Interviewer: The target is a glutathione-specific gamma-glutamylcyclotransferase from Alphaproteobacteria: MKNPFFFGYGSLVNKSTHLYENAHTARISGWRRTWRHTPHHPVSLLTATPCAASEIDGLIAEVPNANWQALDERESGYDRHVATTVAHPLSHTPEIAIYAVPLQVPFQSPHAPRILLSYLDVVVQGFLLEYGEEGVARFFATTDGWDTPILNDRATPQYPRARILSPDQTALVDDFIARLAMKPQ

The starting design is a 70-residue minibinder: MEITADEVFELGLEKAKEKQGDERAEYVKENFTEEDKKRALKIYNIAKKDGLSSEEALEKVVVFIIMKFL

The two are predicted to dock like this:
Amino acid sequence: MKNPFFFGYGSLVNKSTHLYENAHTARISGWRRTWRHTPHHPVSLLTATPCAASEIDGLIAEVPNANWQALDERESGYDRHVATTVAHPLSHTPEIAIYAVPLQVPFQSPHAPRILLSYLDVVVQGFLLEYGEEGVARFFATTDGWDTPILNDRATPQYPRARILSPDQTALVDDFIARLAMKPQ
Amino acid sequence: MEITADEVFELGLEKAKEKQGDERAEYVKENFTEEDKKRALKIYNIAKKDGLSSEEALEKVVVFIIMKFL
Repeated sequence: MKNPFFFGYGSLVNKSTHLYENAHTARISGWRRTWRHTPHHPVSLLTATPCAASEIDGLIAEVPNANWQALDERESGYDRHVATTVAHPLSHTPEIAIYAVPLQVPFQSPHAPRILLSYLDVVVQGFLLEYGEEGVARFFATTDGWDTPILNDRATPQYPRARILSPDQTALVDDFIARLAMKPQ
Repeated sequence: MEITADEVFELGLEKAKEKQGDERAEYVKENFTEEDKKRALKIYNIAKKDGLSSEEALEKVVVFIIMKFL
């Protein structure tokens, strides 16, 4: 009997944020990564929405003993969906799930929700380690919602899973953020 | 004017409960460690040192609490 896998596209791509093993880079079709907020979260969340023409990079990893309860608790506020369109290197076809904010949650916010820089750092570090700098570029290019302001909380991180980035990693994140500001829209 | 780690956590948890409901708040309460409470207090105290109001400092703690397991 083989364990199922999750497909992570945000903080779950960073293996330092969890203990899930047998991890592989993977790509899912039919989904688009985006920043969203919910009435239940005081900051913007990274999520994915169905989008037939889109693909996003991510990481699959094993869910031991099919213990989805632990991962569901980590992904509070997200729904778990069956993912049938994942390209991965495994020699078998496991059950794979992806977490996404419920589609019926309103996108509108009466407050300008912010992206935590300490959270974005963790996500970008994950893509850098798994995919290299070109993968970081693809993360930014395949993610919507960058019109959301970024809150620089690096000095006192509000994200509990925040990682200490090397100076080179910090500079990389800053470089990509600066490129966003230089793109006239 | 000194607030304790337990006090910061209890105040933050009540505000988090308003956003996420009783069941989630109880899960957080059961799984929030003494080290987590010290980190929350540090966030609160640094915000106050930087000139933020008590309410603003507590809002940062609420983010930390809500994001603990995310």

Where do they meet?

Designer: The binder's fourth helix lies against target Pro42, Val43, Leu45 and the loop from Gln158 to Arg161. Its first helix meets target His40, its second Glu73, and its third Thr156 and Pro160. All structures and binding outcomes here are computer predictions, not measurements.

Interviewer: What does Phe69→Met do, in the binder's tail?

Designer: It is expected to reduce affinity. Both side chains only graze the target around Glu73 and Arg74, so local contacts explain little. Farther off, binder Gln20 loses its hydrogen bond to target His41, and binder Lys19 stops resting on target His40.

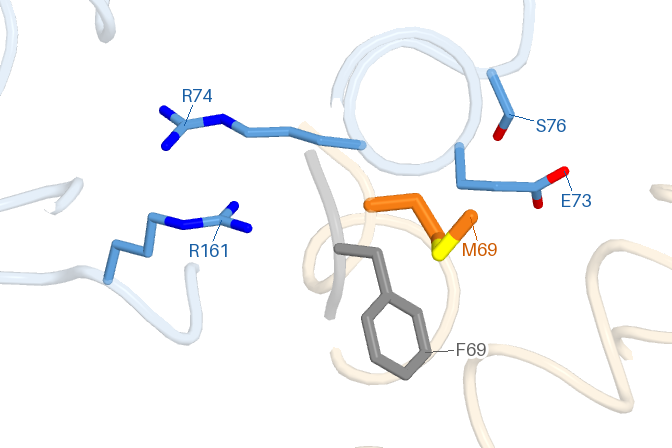
Phe69→Met near target Glu73, Arg74, Ser76 and Arg161, with the old side chain gray, the new one orange and target residues blue. Throughout, dashed lines are the polar contacts of just the one model drawn; a bond that most other predictions lack is treated as absent in the text.

Interviewer: And Arg39→Met with Ile46→Glu, in the third helix?

Designer: That design scores far below the parent, with no reliable pose. Arg39 hydrogen-bonds to the backbone of target Pro160, which methionine's side chain cannot do, and glutamate puts a charge where Ile46 leans on target Thr156. Either could be responsible.

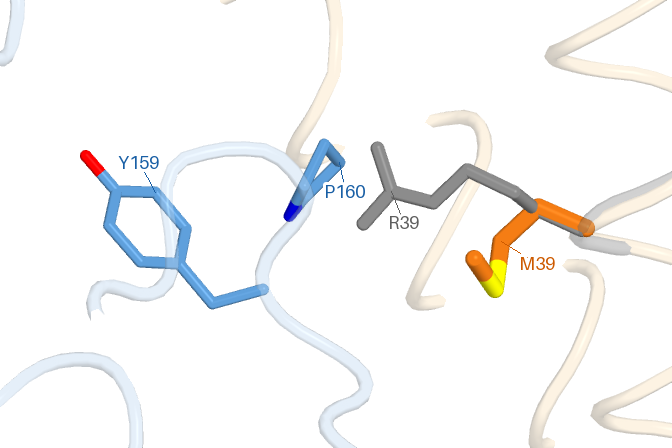
Arg39→Met, overlaid on the parent's pose, beside target Tyr159 and Pro160.

Interviewer: What about Phe64→Met in the fourth helix, with Leu70→Glu at the tip?

Designer: It is far less likely to bind, by the model. Met64 keeps phenylalanine's contact with target Pro160. Leu70 lies against target Glu75 and Tyr78, whereas Glu70 hydrogen-bonds to Tyr78 and sits against Leu45 and Tyr119. Partly burying a charge there may cost more than the new bonds repay, though the changes aren't separated.

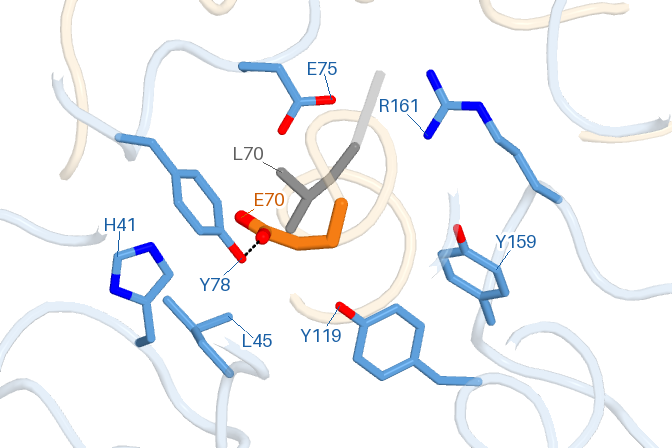
Leu70→Glu among target Leu45, Glu75, Tyr78 and Tyr119.

Interviewer: Lys19→Met, in the first helix?

Designer: It is predicted to boost binding, and this design becomes the parent. Methionine keeps the backbone hydrogen bond to target His40 and the contacts with His40 and Pro42, and adds His41. An uncharged, flexible chain probably suits those rings better.

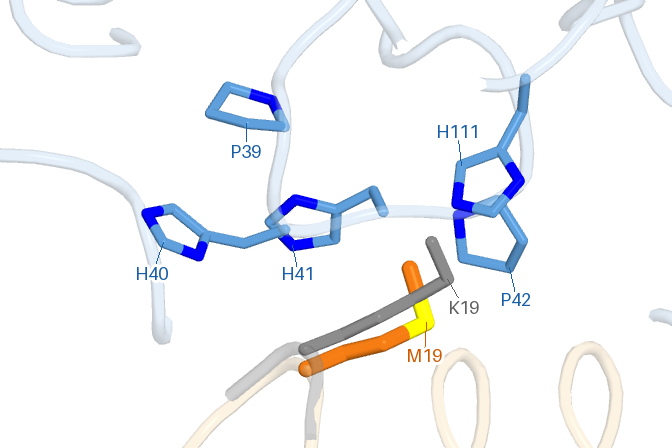
Lys19→Met beside target His40, His41 and Pro42.

Interviewer: How does the tail take Phe69→Leu with Leu70→His?

Designer: The pair is superior by the score, so both carry forward. Position 69 keeps its backbone bond to target Arg161. In this parent, Leu70 holds on through its backbone alone, while His70 adds hydrogen bonds to target His41 and Arg74 and nestles against His41 and Glu75. A ring that both packs and bonds is a plausible cause, but Leu69 may contribute.

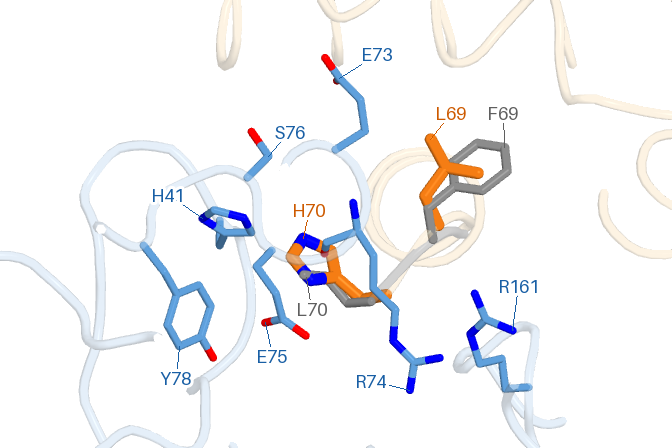
Phe69→Leu and Leu70→His near target His41, Arg74, Glu75 and Arg161.

Interviewer: What happens with Ile43→Val, in the third helix?

Designer: It scores below the parent. Valine still touches target Thr156, but binder Met67 loses contact with target Pro160. Being one carbon shorter may loosen the fit along that loop.

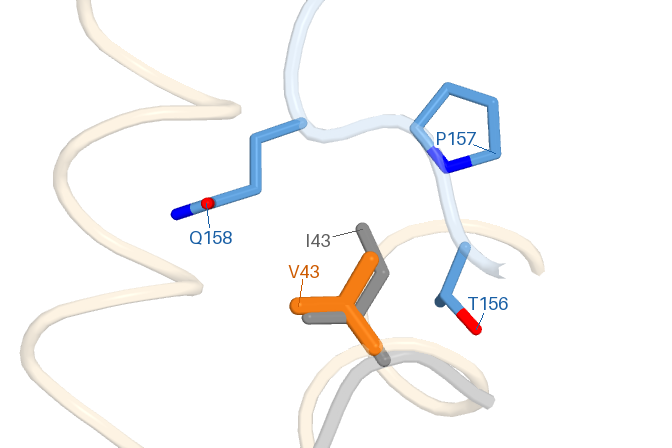
Ile43→Val beside target Thr156, Pro157 and Gln158.

Interviewer: And Tyr27→Ile in the second helix, with Lys42→His in the third?

Designer: Together they are expected to enhance affinity, giving a new parent. Isoleucine rests on target Glu73 as tyrosine does, and His42 brushes target Thr156, where lysine has no steady contact. Binder Met67 regains contact with target Tyr119, but binder Glu30 comes near the like-charged target Glu73. These contacts don't clearly account for the gain.

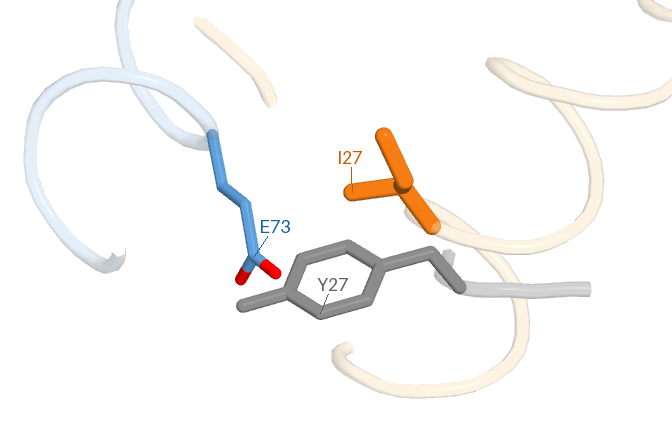
Tyr27→Ile next to target Glu73.

Interviewer: Met67→Phe, in the fourth helix, with His70→Leu?

Designer: That is inferior by the score. Phe67 keeps methionine's contacts with target Val43, Leu45, Tyr159 and Pro160, but misses Tyr119. Leu70 gives up histidine's bond to target His41 and its packing against Leu45 and Tyr78. The rigid phenyl ring, the loss of histidine, or both may be the cost.

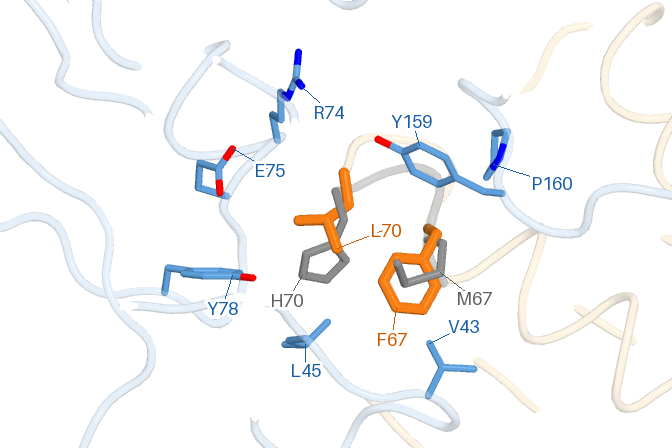
Met67→Phe and His70→Leu among target Val43, Leu45, Tyr78, Tyr159 and Pro160.

Interviewer: What of Gln20→Thr in the first helix and Lys60→Asp in the fourth?

Designer: They are predicted to diminish binding. Gln20 hydrogen-bonds to target His41 and the backbone of His40, and threonine seems too short to reach. Asp60 still touches target Gln158 but loses the backbone bond to it, so both sites give something up.

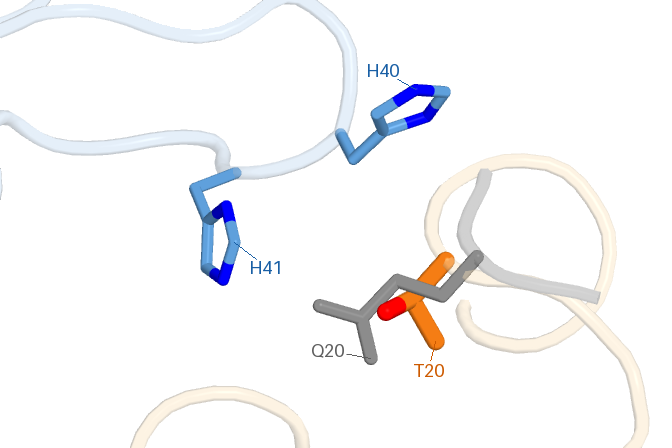
Gln20→Thr beside target His40 and His41.

Interviewer: Lys60→Gln with Leu69→Asn?

Designer: The design scores about level with the parent, which stays. Gln60 also keeps contact with target Gln158 without the backbone bond, hinting that this bond is dispensable. Asn69 trades leucine's packing on target Ser76 for a hydrogen bond to it.

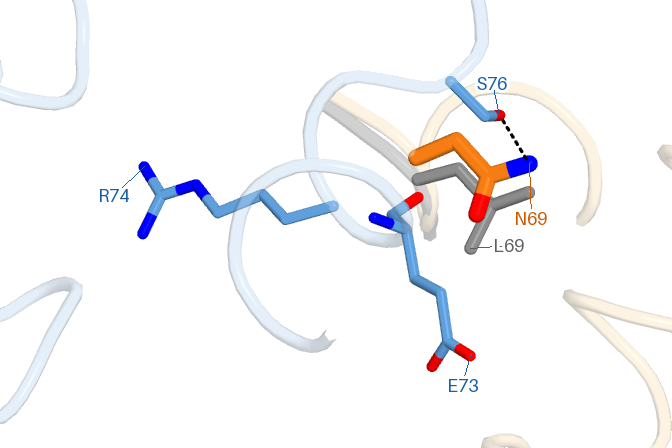
Leu69→Asn near target Glu73, Arg74 and Ser76.

Interviewer: And Ile43→Val combined with Lys68→Asn, at the end of the fourth helix?

Designer: It is less likely to bind, by the model. Val43 only skims target Thr156. Asn68 keeps the backbone bond to target Arg161 but loses lysine's contact with Pro160. Valine scores lower even alone, so asparagine's share is unclear.

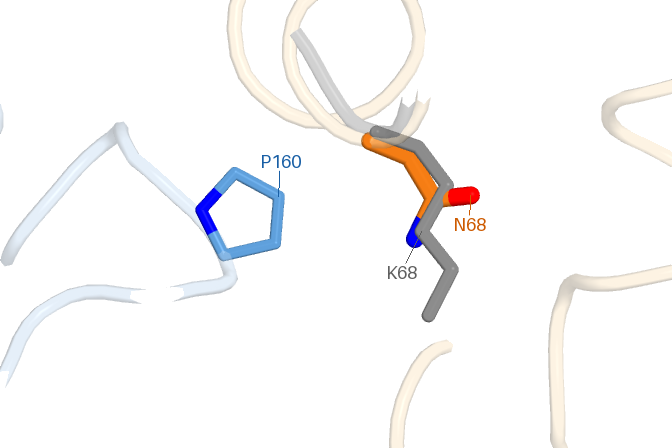
Lys68→Asn beside target Pro160.

Interviewer: How about Ile66→Ala, in the same helix, with His70→Pro?

Designer: Affinity is expected to fall sharply, and the model finds no trustworthy pose. Alanine removes most of the side chain that covers target Pro42. Proline lacks both a backbone NH and histidine's polar ring, so it probably cannot sustain the tip's hydrogen bonds.

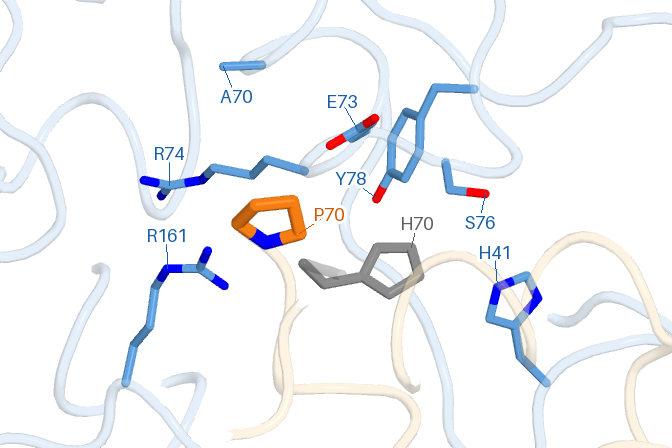
His70→Pro, overlaid on the parent's pose, near target His41, Arg74, Tyr78 and Arg161.

Interviewer: Phe64→Leu with Lys68→Tyr?

Designer: This pair is inferior by the score. Phe64 spans target Gln158, Tyr159 and Pro160, while leucine reaches only Pro160. Tyr68 keeps the backbone bond to target Arg161 but, despite its size, does not settle on Pro160. Thinner coverage of that loop is the likely reason.

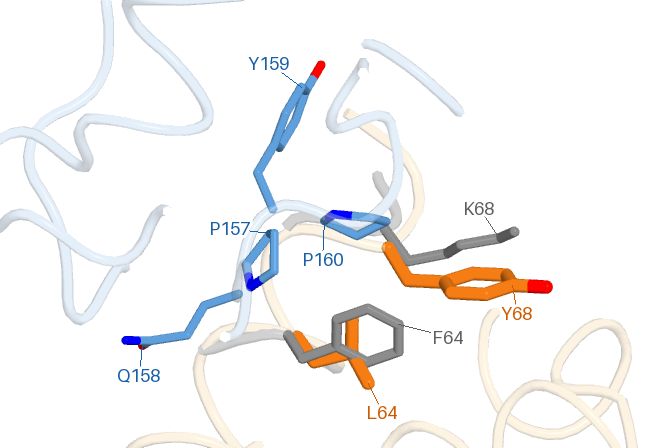
Phe64→Leu and Lys68→Tyr along target Gln158, Tyr159 and Pro160.

Interviewer: What does Arg24→Lys, in the second helix, do with Leu69→Met?

Designer: Predicted binding is essentially unchanged, and neither change is kept. Arginine and lysine both just graze target Ser76 and Gly77, and methionine rests on Ser76 as leucine does. Similar chemistry at lightly engaged positions seems to matter little.

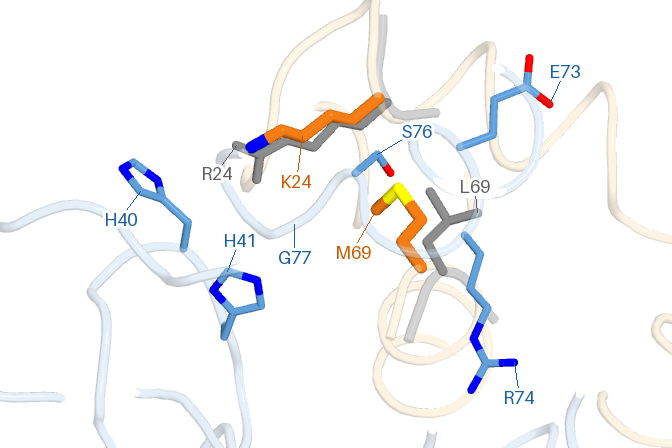
Arg24→Lys and Leu69→Met near target Arg74, Ser76 and Gly77.

Interviewer: And Lys68→Asp with His70→Gln?

Designer: The design scores below the parent. Asp68 loses contact with target Pro160, as asparagine and tyrosine do. Gln70 still lies against target Leu45 and Tyr78, and hydrogen-bonds to Tyr78, but lets go of His41. Either loss could explain it.

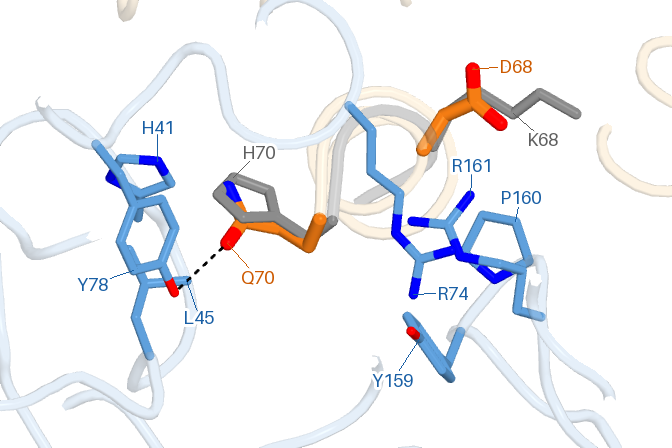
Lys68→Asp and His70→Gln near target His41, Leu45, Tyr78 and Pro160.

Interviewer: Which design is best overall?

Designer: The one carrying Lys19→Met, Tyr27→Ile, Lys42→His, Phe69→Leu and Leu70→His. It scores far above the start, with a confidently predicted interface. Its sequence is: MEITADEVFELGLEKAKEMQGDERAEIVKENFTEEDKKRALHIYNIAKKDGLSSEEALEKVVVFIIMKLH

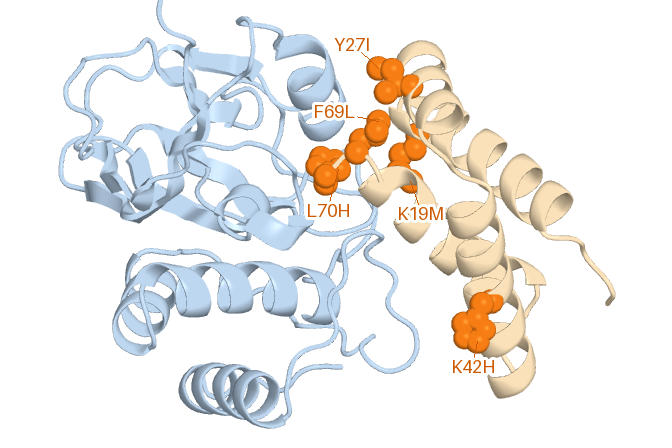
The final complex, with the target pale blue, the binder pale orange and side chains that differ from the start as orange spheres.

Interviewer: So what does this target want from a binder?

Designer: The predictions favor a hydrophobic fourth helix, with Val63, Phe64, Ile66 and Met67 covering target Pro42, Val43, Leu45 and Gln158 through Pro160. Around the target's Thr156–Arg161 loop, they favor binder Ile43 over valine, along with nonpolar Ile46, a hydrogen-bonding Arg39 and the long chain of Lys68. At target His40 and His41, they favor uncharged Met19, the reach of Gln20 and a histidine at position 70 that can both pack and bond. Binder Ile27 and His42 help as a pair, while positions 24, 60 and 69 tolerate some substitutions.

They disfavor shortening the side chains that cover the target's prolines, placing glutamate at 46 or 70, and putting proline at the tip. Most of that evidence comes from paired changes, so only Met19 over lysine, Ile43 over valine and, in the starting design, Phe69 over methionine stand on their own.